Engineer: The target is an invasion associated locus B family protein from Alphaproteobacteria, and the binder is a 73-residue minibinder.

Target sequence: MDSMFKSLTLGIVSVAGLLASQSAAMAAEPTAIATYRDWSVFVRDVDGDKICFAATEAKDKSPKSVRHGNIFFLVASWKSGAATFQPSLMTGYNLQDKPVPTIRIGSEKWQMFSSENEAFIEENARERSLISAMRRGSDMRVSAVSSRGNATNYVLSLRGVTKALERVGEACG

Starting binder: QKKYESKLKQMQKNMSPEDQKKLEKAFEDFVKNGSISELISFLKNFAKREGKDLSYYMRFLTPFIFFGASDDQ

Structure prediction before any mutation:
Amino acid sequence: MDSMFKSLTLGIVSVAGLLASQSAAMAAEPTAIATYRDWSVFVRDVDGDKICFAATEAKDKSPKSVRHGNIFFLVASWKSGAATFQPSLMTGYNLQDKPVPTIRIGSEKWQMFSSENEAFIEENARERSLISAMRRGSDMRVSAVSSRGNATNYVLSLRGVTKALERVGEACG
Amino acid sequence: QKKYESKLKQMQKNMSPEDQKKLEKAFEDFVKNGSISELISFLKNFAKREGKDLSYYMRFLTPFIFFGASDDQ
């Protein structure tokens, strides 16, 4: 990673950097198109389709004694309609299958299922209710358990999520 | 051992051996080449043919696409 960034000094047309950069840079990253307070919106063309993401990183991770890594929450839509406002959690560690991760906004709760370092809402109606609650709430709290048995808790800001989801709907609606 | 083996196995649940092979190949091509079209085409056709919810399968692709489809060696 750092070697590619240092190749930036020789520019885009550098022969050595160009060969490596062309291979690594080709359609590798989504494009950031907006930020609304604590939520950012990204788009990526994907071989005749387009995916749009609203994303945030946890603002609080506990306990402090645990290595959490990066904790992201994403809401994604595909322009084709293959999925619309589909939420996912990403952790920097592998999740335990049971107990399942949970989300709380105010007094409402959702259960997720996990796959390695990722978690999802299984039922479409529950996905929709989560998205609605996110639009109304200020904070979202996530509880999870690592594959090592460590209980973890996260606070994610919902500030800006409504405008971020509107932008996702505009870009991939 | 492939880094995405558990994810692939979850997607392959309740698929025929033939569909499992097609999915595995399409997933490997996506990871190696970054081209997702064959994987999406397979999932769309599979979901329609088998009466499955396409959105269930699409969720497994989102993290690869957000963080890039770079090969984990």

What is the site like?

Analyst: The target's strands present a hydrophobic surface that includes Phe53, Leu74, Trp78, Met90, Phe113 and Phe120. The site also has polar Gln86, basic Arg44 and acidic residues such as Asp47, Glu118 and Glu127. Every structure and effect on binding here is computed rather than measured.

Engineer: Each trial alters the baseline, the best binder so far. True or false: Ile40Val with Ser55Asp would boost affinity.

Analyst: False; predicted affinity drops sharply. In the baseline, binder Ile40 in helix 3 rests on target Trp78, while binder Ser55 in helix 4 touches target Ala83 and hydrogen-bonds through its backbone to Gln86. The variant has no reliable placement, so either the shorter side chain or the new charge could be responsible.

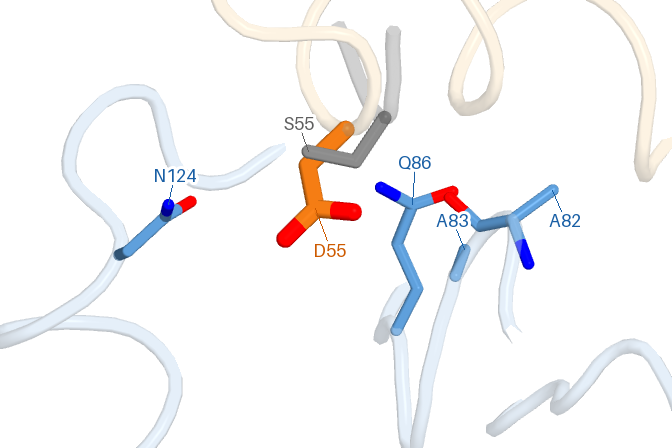
Ser55Asp, with the old side chain gray, the new one orange, and target Ala82, Ala83, Gln86 and Asn124 blue. Dashes in these pictures mark polar contacts in a single prediction; the text follows the consensus of the predictions, so the two can differ.

Engineer: Rate Tyr4Arg with Ser35Lys as a modification.

Analyst: Strongly beneficial, by prediction, and this becomes the baseline. Binder Tyr4 in helix 1 only grazes target Glu116, and arginine finds no lasting partner. Binder Ser35, in a loop, hydrogen-bonds to target Asp47, which lysine merely brushes. The binder repositions, its Gln10 bonding to target Glu118 and its Phe30 and Ile36 reaching target Val46 and Trp78. The gain may come from that new fit, since neither added charge forms a salt bridge.

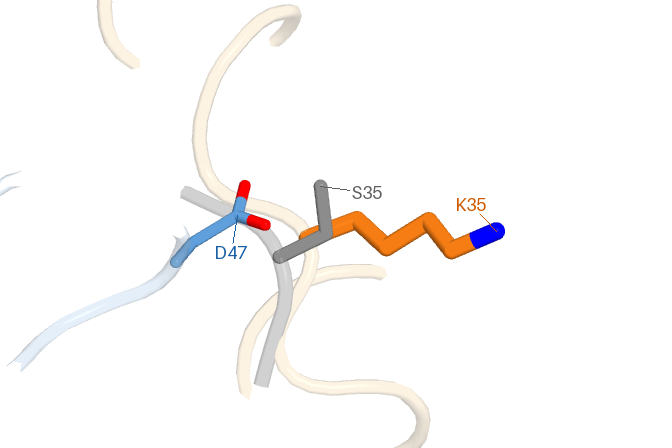
Ser35Lys beside target Asp47, with the old binder laid onto the new pose.

Engineer: Give me a call on Gln10His with Ile36Leu: keep, cut, or indifferent?

Analyst: Cut; modelled binding worsens. Binder Gln10 in helix 1 hydrogen-bonds to target Ser115 and Glu118, whereas histidine leans on Phe113. In helix 3, binder Leu36 retains target Trp78 and adds Val46, but loses the backbone bond to Asp47. The new packing may not repay the lost hydrogen bonds.

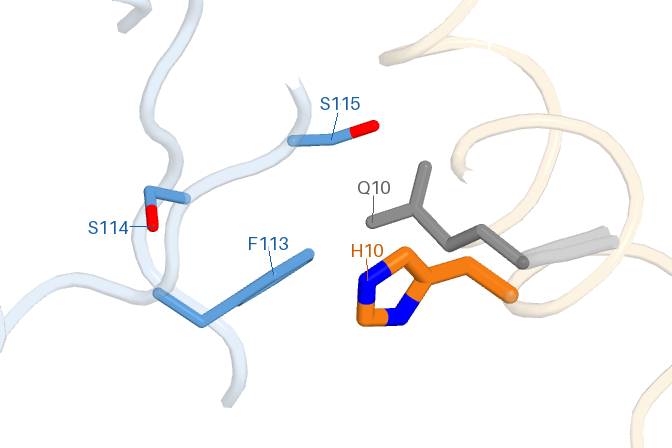
Gln10His near target Phe113, Ser114 and Ser115, with the old binder laid onto the new pose.

Engineer: Does the binder bind better with Asp53Ser and Phe67Tyr?

Analyst: No, it is predicted to be far worse, with no dependable bound structure. Binder Asp53, in a loop, hydrogen-bonds to target Asn124, and binder Phe67 in helix 4 lies against target Leu74 and Met90. Serine may be too short for that bond, and tyrosine's hydroxyl may suit the greasy patch poorly.

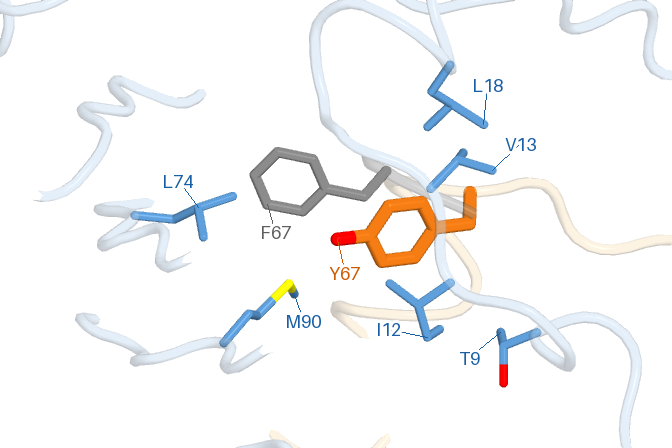
Phe67Tyr with target residues including Leu74 and Met90.

Engineer: True or false: Arg59Glu with Pro63Val would raise affinity.

Analyst: False; computed affinity falls steeply, and the pose is uncertain. Binder Arg59 in helix 4 lies across target Gln86, Phe113 and Phe120, bonds to the backbone of Ile121 and Glu122, and forms a salt bridge with Glu127. Glutamate would probably repel that acid. Binder Pro63, a turn along, touches target Met90, and valine's share of the loss is unknown.

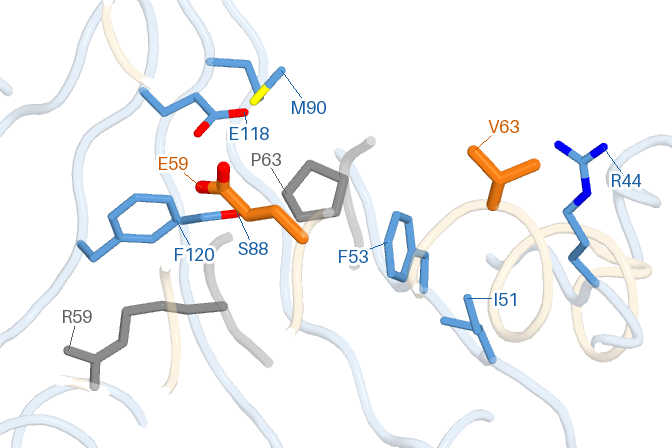
Arg59Glu and Pro63Val laid onto the earlier pose, near target Phe53, Met90, Glu118 and Phe120.

Engineer: How do you rate Gly34Gln with Ala69Arg?

Analyst: Very harmful, in the prediction. Both sit in binder loops. Glutamine bonds to target Arg44, where glycine only skims Ala25 and Asp47. Arginine trades alanine's contact with target Met26 for a salt bridge to Glu29. However, the binder moves, and its Gln10 and Tyr56 lose their bonds to target Glu118 and Glu122. The new attractions may cost a better overall fit.

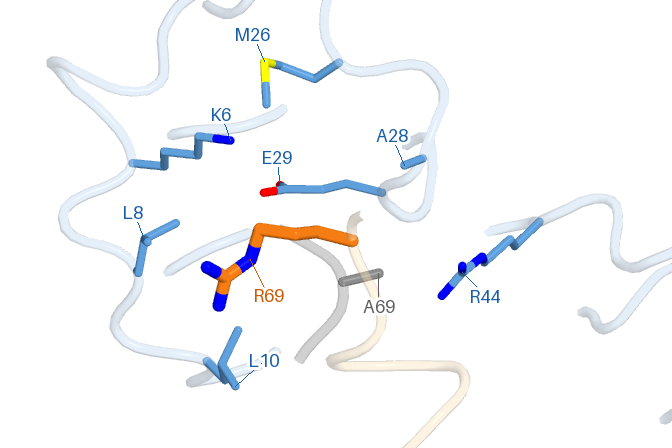
Ala69Arg with target residues including Met26, Glu29 and Arg44.

Engineer: Keep, cut, or indifferent on Arg59Asp with Ala69Val?

Analyst: Cut; expected binding is much weaker, and no convincing pose emerges. Aspartate lacks arginine's reach across target Phe113 and Phe120 and carries the same charge as Glu127, a plausible cause. Binder Ala69, which touches target Met26, changes too, so the cause is not isolated.

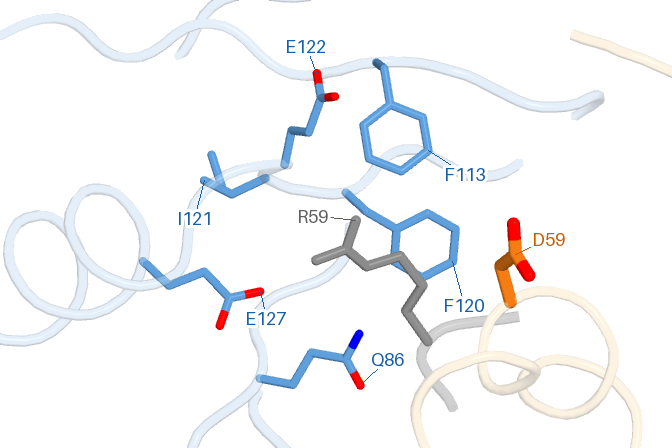
Arg59Asp among target Gln86, Phe113, Phe120 and Glu127.

Engineer: Is binding better with Lys32Arg and Met58Gln?

Analyst: No, much worse as modelled, with the placement unresolved. Binder Lys32 in helix 2 hardly reaches target Ala25, while binder Met58 in helix 4 nestles against target Trp78 and Ala82. A polar amide on that nonpolar surface seems the likelier problem.

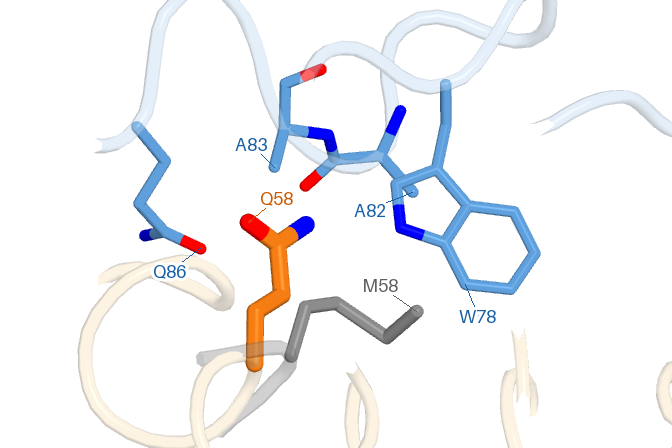
Met58Gln laid onto the earlier pose, beside target Trp78, Ala82, Ala83 and Gln86.

Engineer: True or false: Tyr56Glu with Pro63Arg would boost affinity.

Analyst: False; predicted affinity goes far down. Binder Tyr56 in helix 4 touches and hydrogen-bonds to target Glu122, whereas glutamate holds no stable contact, perhaps through repulsion. Binder Arg63 keeps proline's contact with target Met90 and adds Glu118, but the pose changes and hydrogen bonds to target Trp78 and Arg44 are lost.

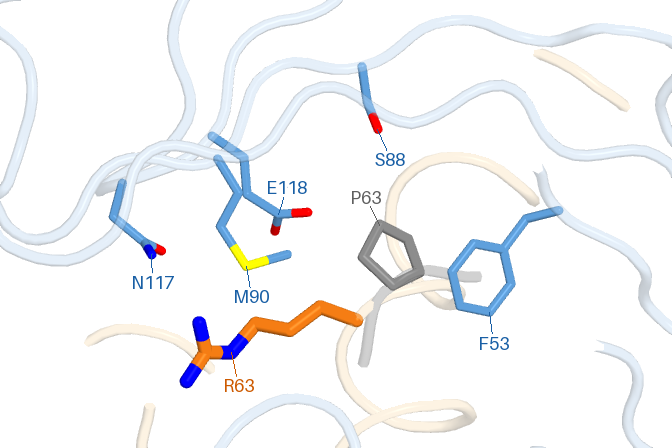
Pro63Arg near target Phe53, Ser88, Met90 and Glu118.

Engineer: Rate Ser6His with Leu54Met.

Analyst: Most likely very harmful to predicted binding. In the baseline, binder Ser6 in helix 1 hydrogen-bonds to target Glu116, and binder Leu54 in helix 4 sits on target Ala82. Both replacements are longer and might crowd their neighbors, but there is no trustworthy pose to show why the pair loses.

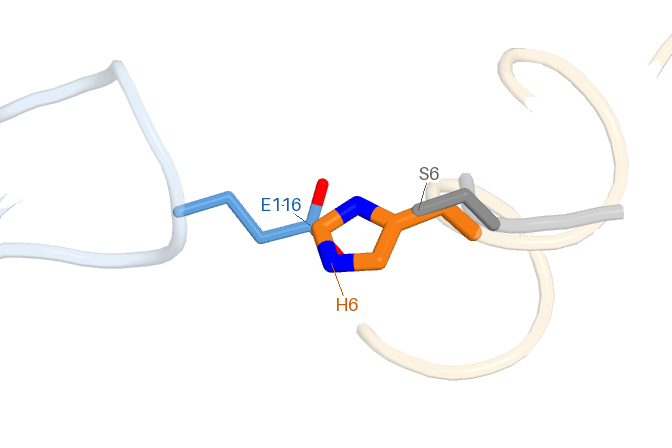
Ser6His laid onto the earlier pose, beside target Glu116.

Engineer: What is your call on Phe30Met with Pro63Arg?

Analyst: Cut; computed binding worsens greatly. Binder Phe30 in helix 2 rests on target Val46, a contact methionine gives up. Binder Arg63 stays on target Met90 and adds salt bridges to Glu116 and Glu118. Meanwhile the binder shifts, its Lys7 losing the bridge to target Glu118 and its Gln10 leaving target Ser115. Arginine may be competing with helix 1 for the same patch.

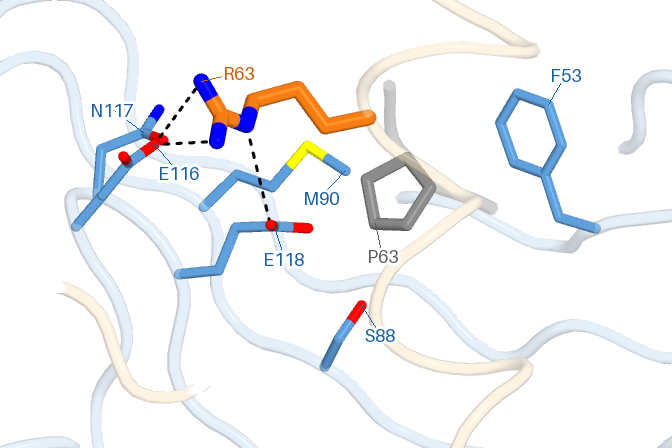
Pro63Arg with target Met90, Glu116, Asn117 and Glu118.

Engineer: Does it bind better with Arg59Met and Ala69Glu?

Analyst: No, far worse by prediction. Methionine still covers target Gln86, Phe113 and Phe120, but arginine's hydrogen bonds and its bridge to Glu127 disappear. That suggests packing alone is insufficient here, although binder Glu69 also loosens the contact with target Met26 and the pose moves.

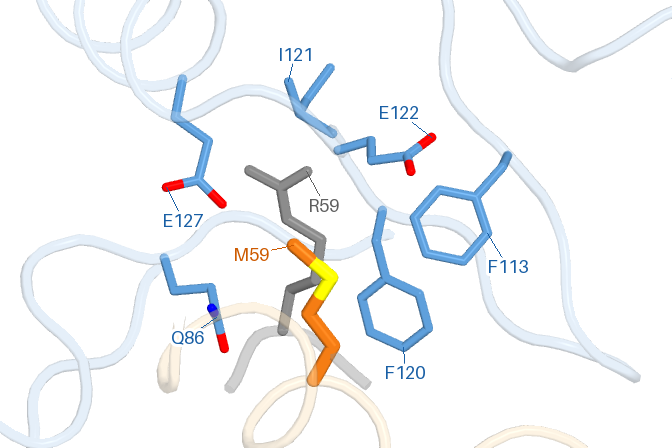
Arg59Met among target Gln86, Phe113, Phe120, Glu122 and Glu127.

Engineer: True or false: Gly34Lys with Arg59Tyr would increase affinity.

Analyst: False; modelled affinity plunges, and no clear binding arrangement remains. Tyrosine could suit the target's phenylalanines but cannot replace arginine's charge pairing with Glu127. Lysine may also restrict the binder loop, where Gly34 lightly touches target Ala25 and Asp47.

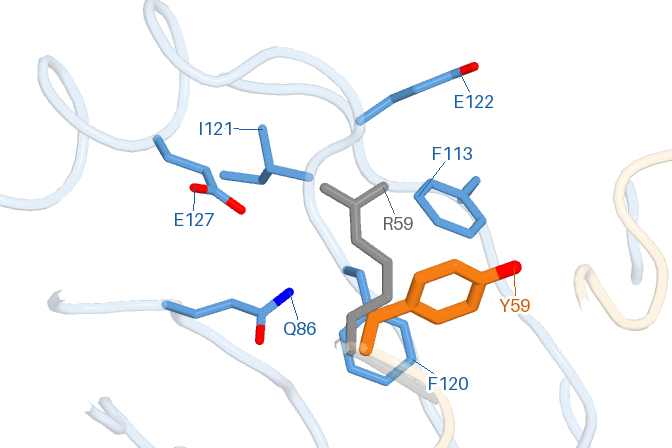
Arg59Tyr near target Phe113, Phe120, Ile121 and Glu127.

Engineer: How would you rate Ser55Ala with Phe67Gln?

Analyst: Very harmful, as computed. Binder Ala55 preserves serine's contacts with target Ala83 and Gln86 and adds a backbone bond to Ala82. Binder Gln67 bonds through its backbone to target Arg44 but abandons the ring's packing against Leu74 and Met90. The binder also shifts, and losing that hydrophobic contact is a plausible cause.

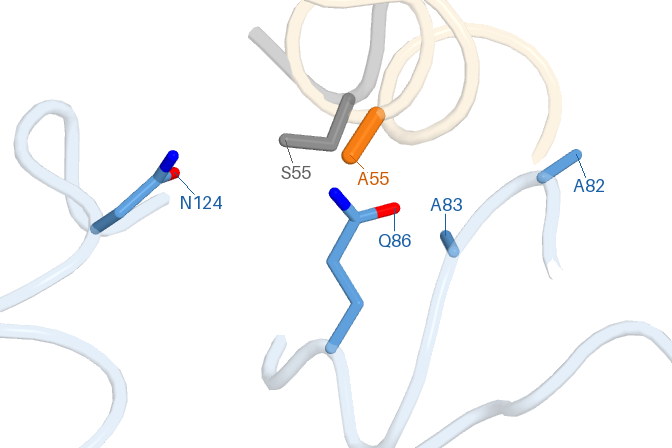
Ser55Ala beside target Ala82, Ala83, Gln86 and Asn124.

Engineer: Gln10Asn with Ile36Gln: keep, cut, or indifferent?

Analyst: Cut; predicted binding is far poorer, and the binder cannot be placed with confidence. Asparagine may fall short of glutamine's partners, target Ser115 and Glu118. Replacing binder Ile36 also puts a polar group where a hydrocarbon meets target Trp78.

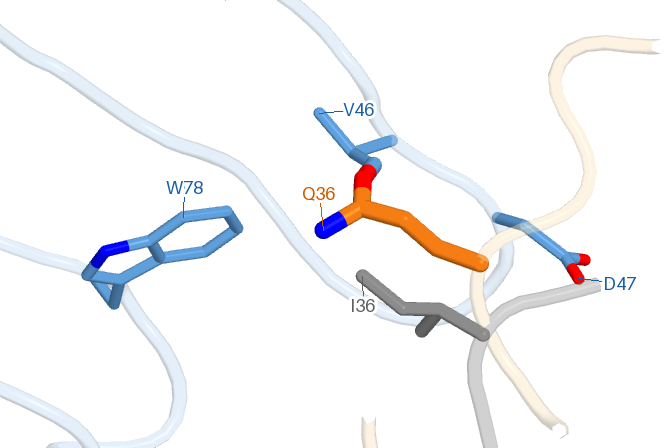
Ile36Gln with target Val46, Asp47 and Trp78.

Engineer: Does the binder bind better with Pro63Gly and Gly68Val?

Analyst: Yes, it is predicted to bind better, and both enter the baseline. In helix 4, glycine only brushes target Met90, where proline presses against it, and binder position 68 has no persistent contact before or after. Binder Phe66 and Phe67 gain contacts with target Leu74 and Phe72, although hydrogen bonds to Trp78 and Arg44 are lost. Removing proline may let the rings settle, or valine may steady the helix; the trial cannot separate these.

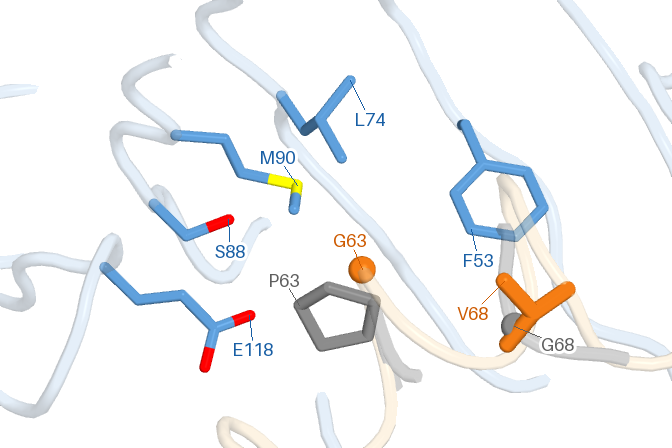
Pro63Gly and Gly68Val with target Phe53, Leu74, Met90 and Glu118.

Engineer: True or false: Arg59Ile with Thr62Val would boost affinity.

Analyst: False; expected affinity falls heavily, without a credible pose. Isoleucine cannot reproduce arginine's bonds to target Glu127 and the Ile121 backbone. Binder Thr62 in helix 4 touches target Phe53 and Leu74, which valine would seem to suit, so I suspect the arginine loss more.

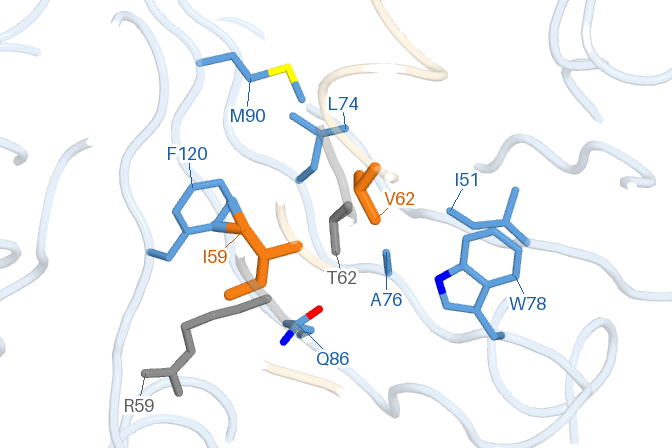
Arg59Ile and Thr62Val near target Leu74, Trp78, Gln86 and Phe120.

Engineer: Rate Ile36Leu with Ser55Ala.

Analyst: Harmful, according to the prediction. Leucine retains isoleucine's contacts with target Val46, Asp47 and Trp78, and alanine retains serine's with Ala83 and Gln86. Binder Ile65 even gains contact with target Phe53. The contacts do not explain this decline.

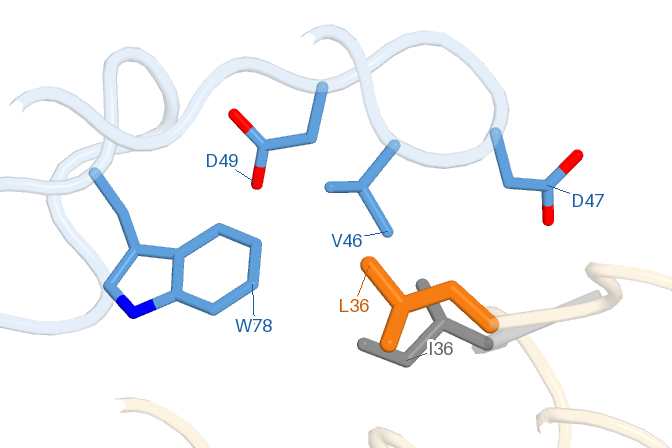
Ile36Leu beside target Val46, Asp47, Asp49 and Trp78.

Engineer: Which design is best overall?

Analyst: The one carrying Tyr4Arg, Ser35Lys, Pro63Gly and Gly68Val. It is predicted to bind far better than the start, with a confidently modelled interface.

Final sequence: QKKRESKLKQMQKNMSPEDQKKLEKAFEDFVKNGKISELISFLKNFAKREGKDLSYYMRFLTGFIFFVASDDQ

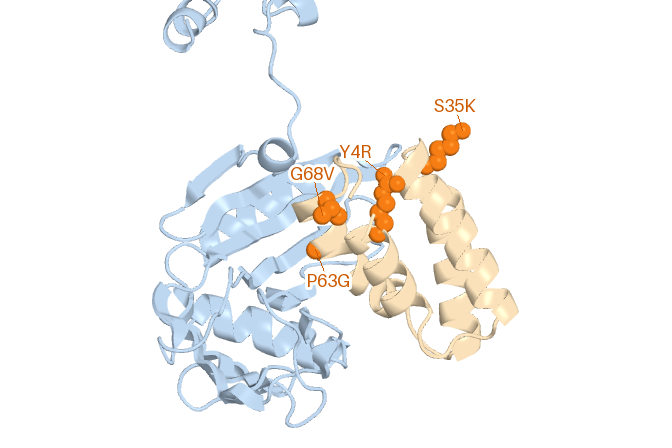
The whole final complex, with the target pale blue, the binder pale orange and side chains that differ from the start as orange spheres.

Engineer: What does this target want from a binder?

Analyst: The predictions favor a helix 4 that covers the hydrophobic strands: binder Met58 and Ile65 on target Trp78, Phe60 on target Phe113 and Phe120, Phe66 on target Phe42, Phe53 and Leu74, and Phe67 on target Phe72 and Met90. They most consistently favor binder Arg59, which combines packing, hydrogen bonds and a salt bridge to target Glu127. Every variant replacing it fares far worse.

Around that core, they favor hydrophobic Phe30 and Ile36 on the binder, along with its Lys7 and Gln10 facing target Glu118, its Asp53 facing target Asn124 and its Tyr56 facing target Glu122. Glycine at binder position 63 does well alongside Val68.

They disfavor added polarity at binder positions 36, 58 and 67, acids at 56 and 59, arginine at 63, and new salt bridges that come at the expense of established contacts. Because the substitutions come in pairs, each single-position preference remains an inference.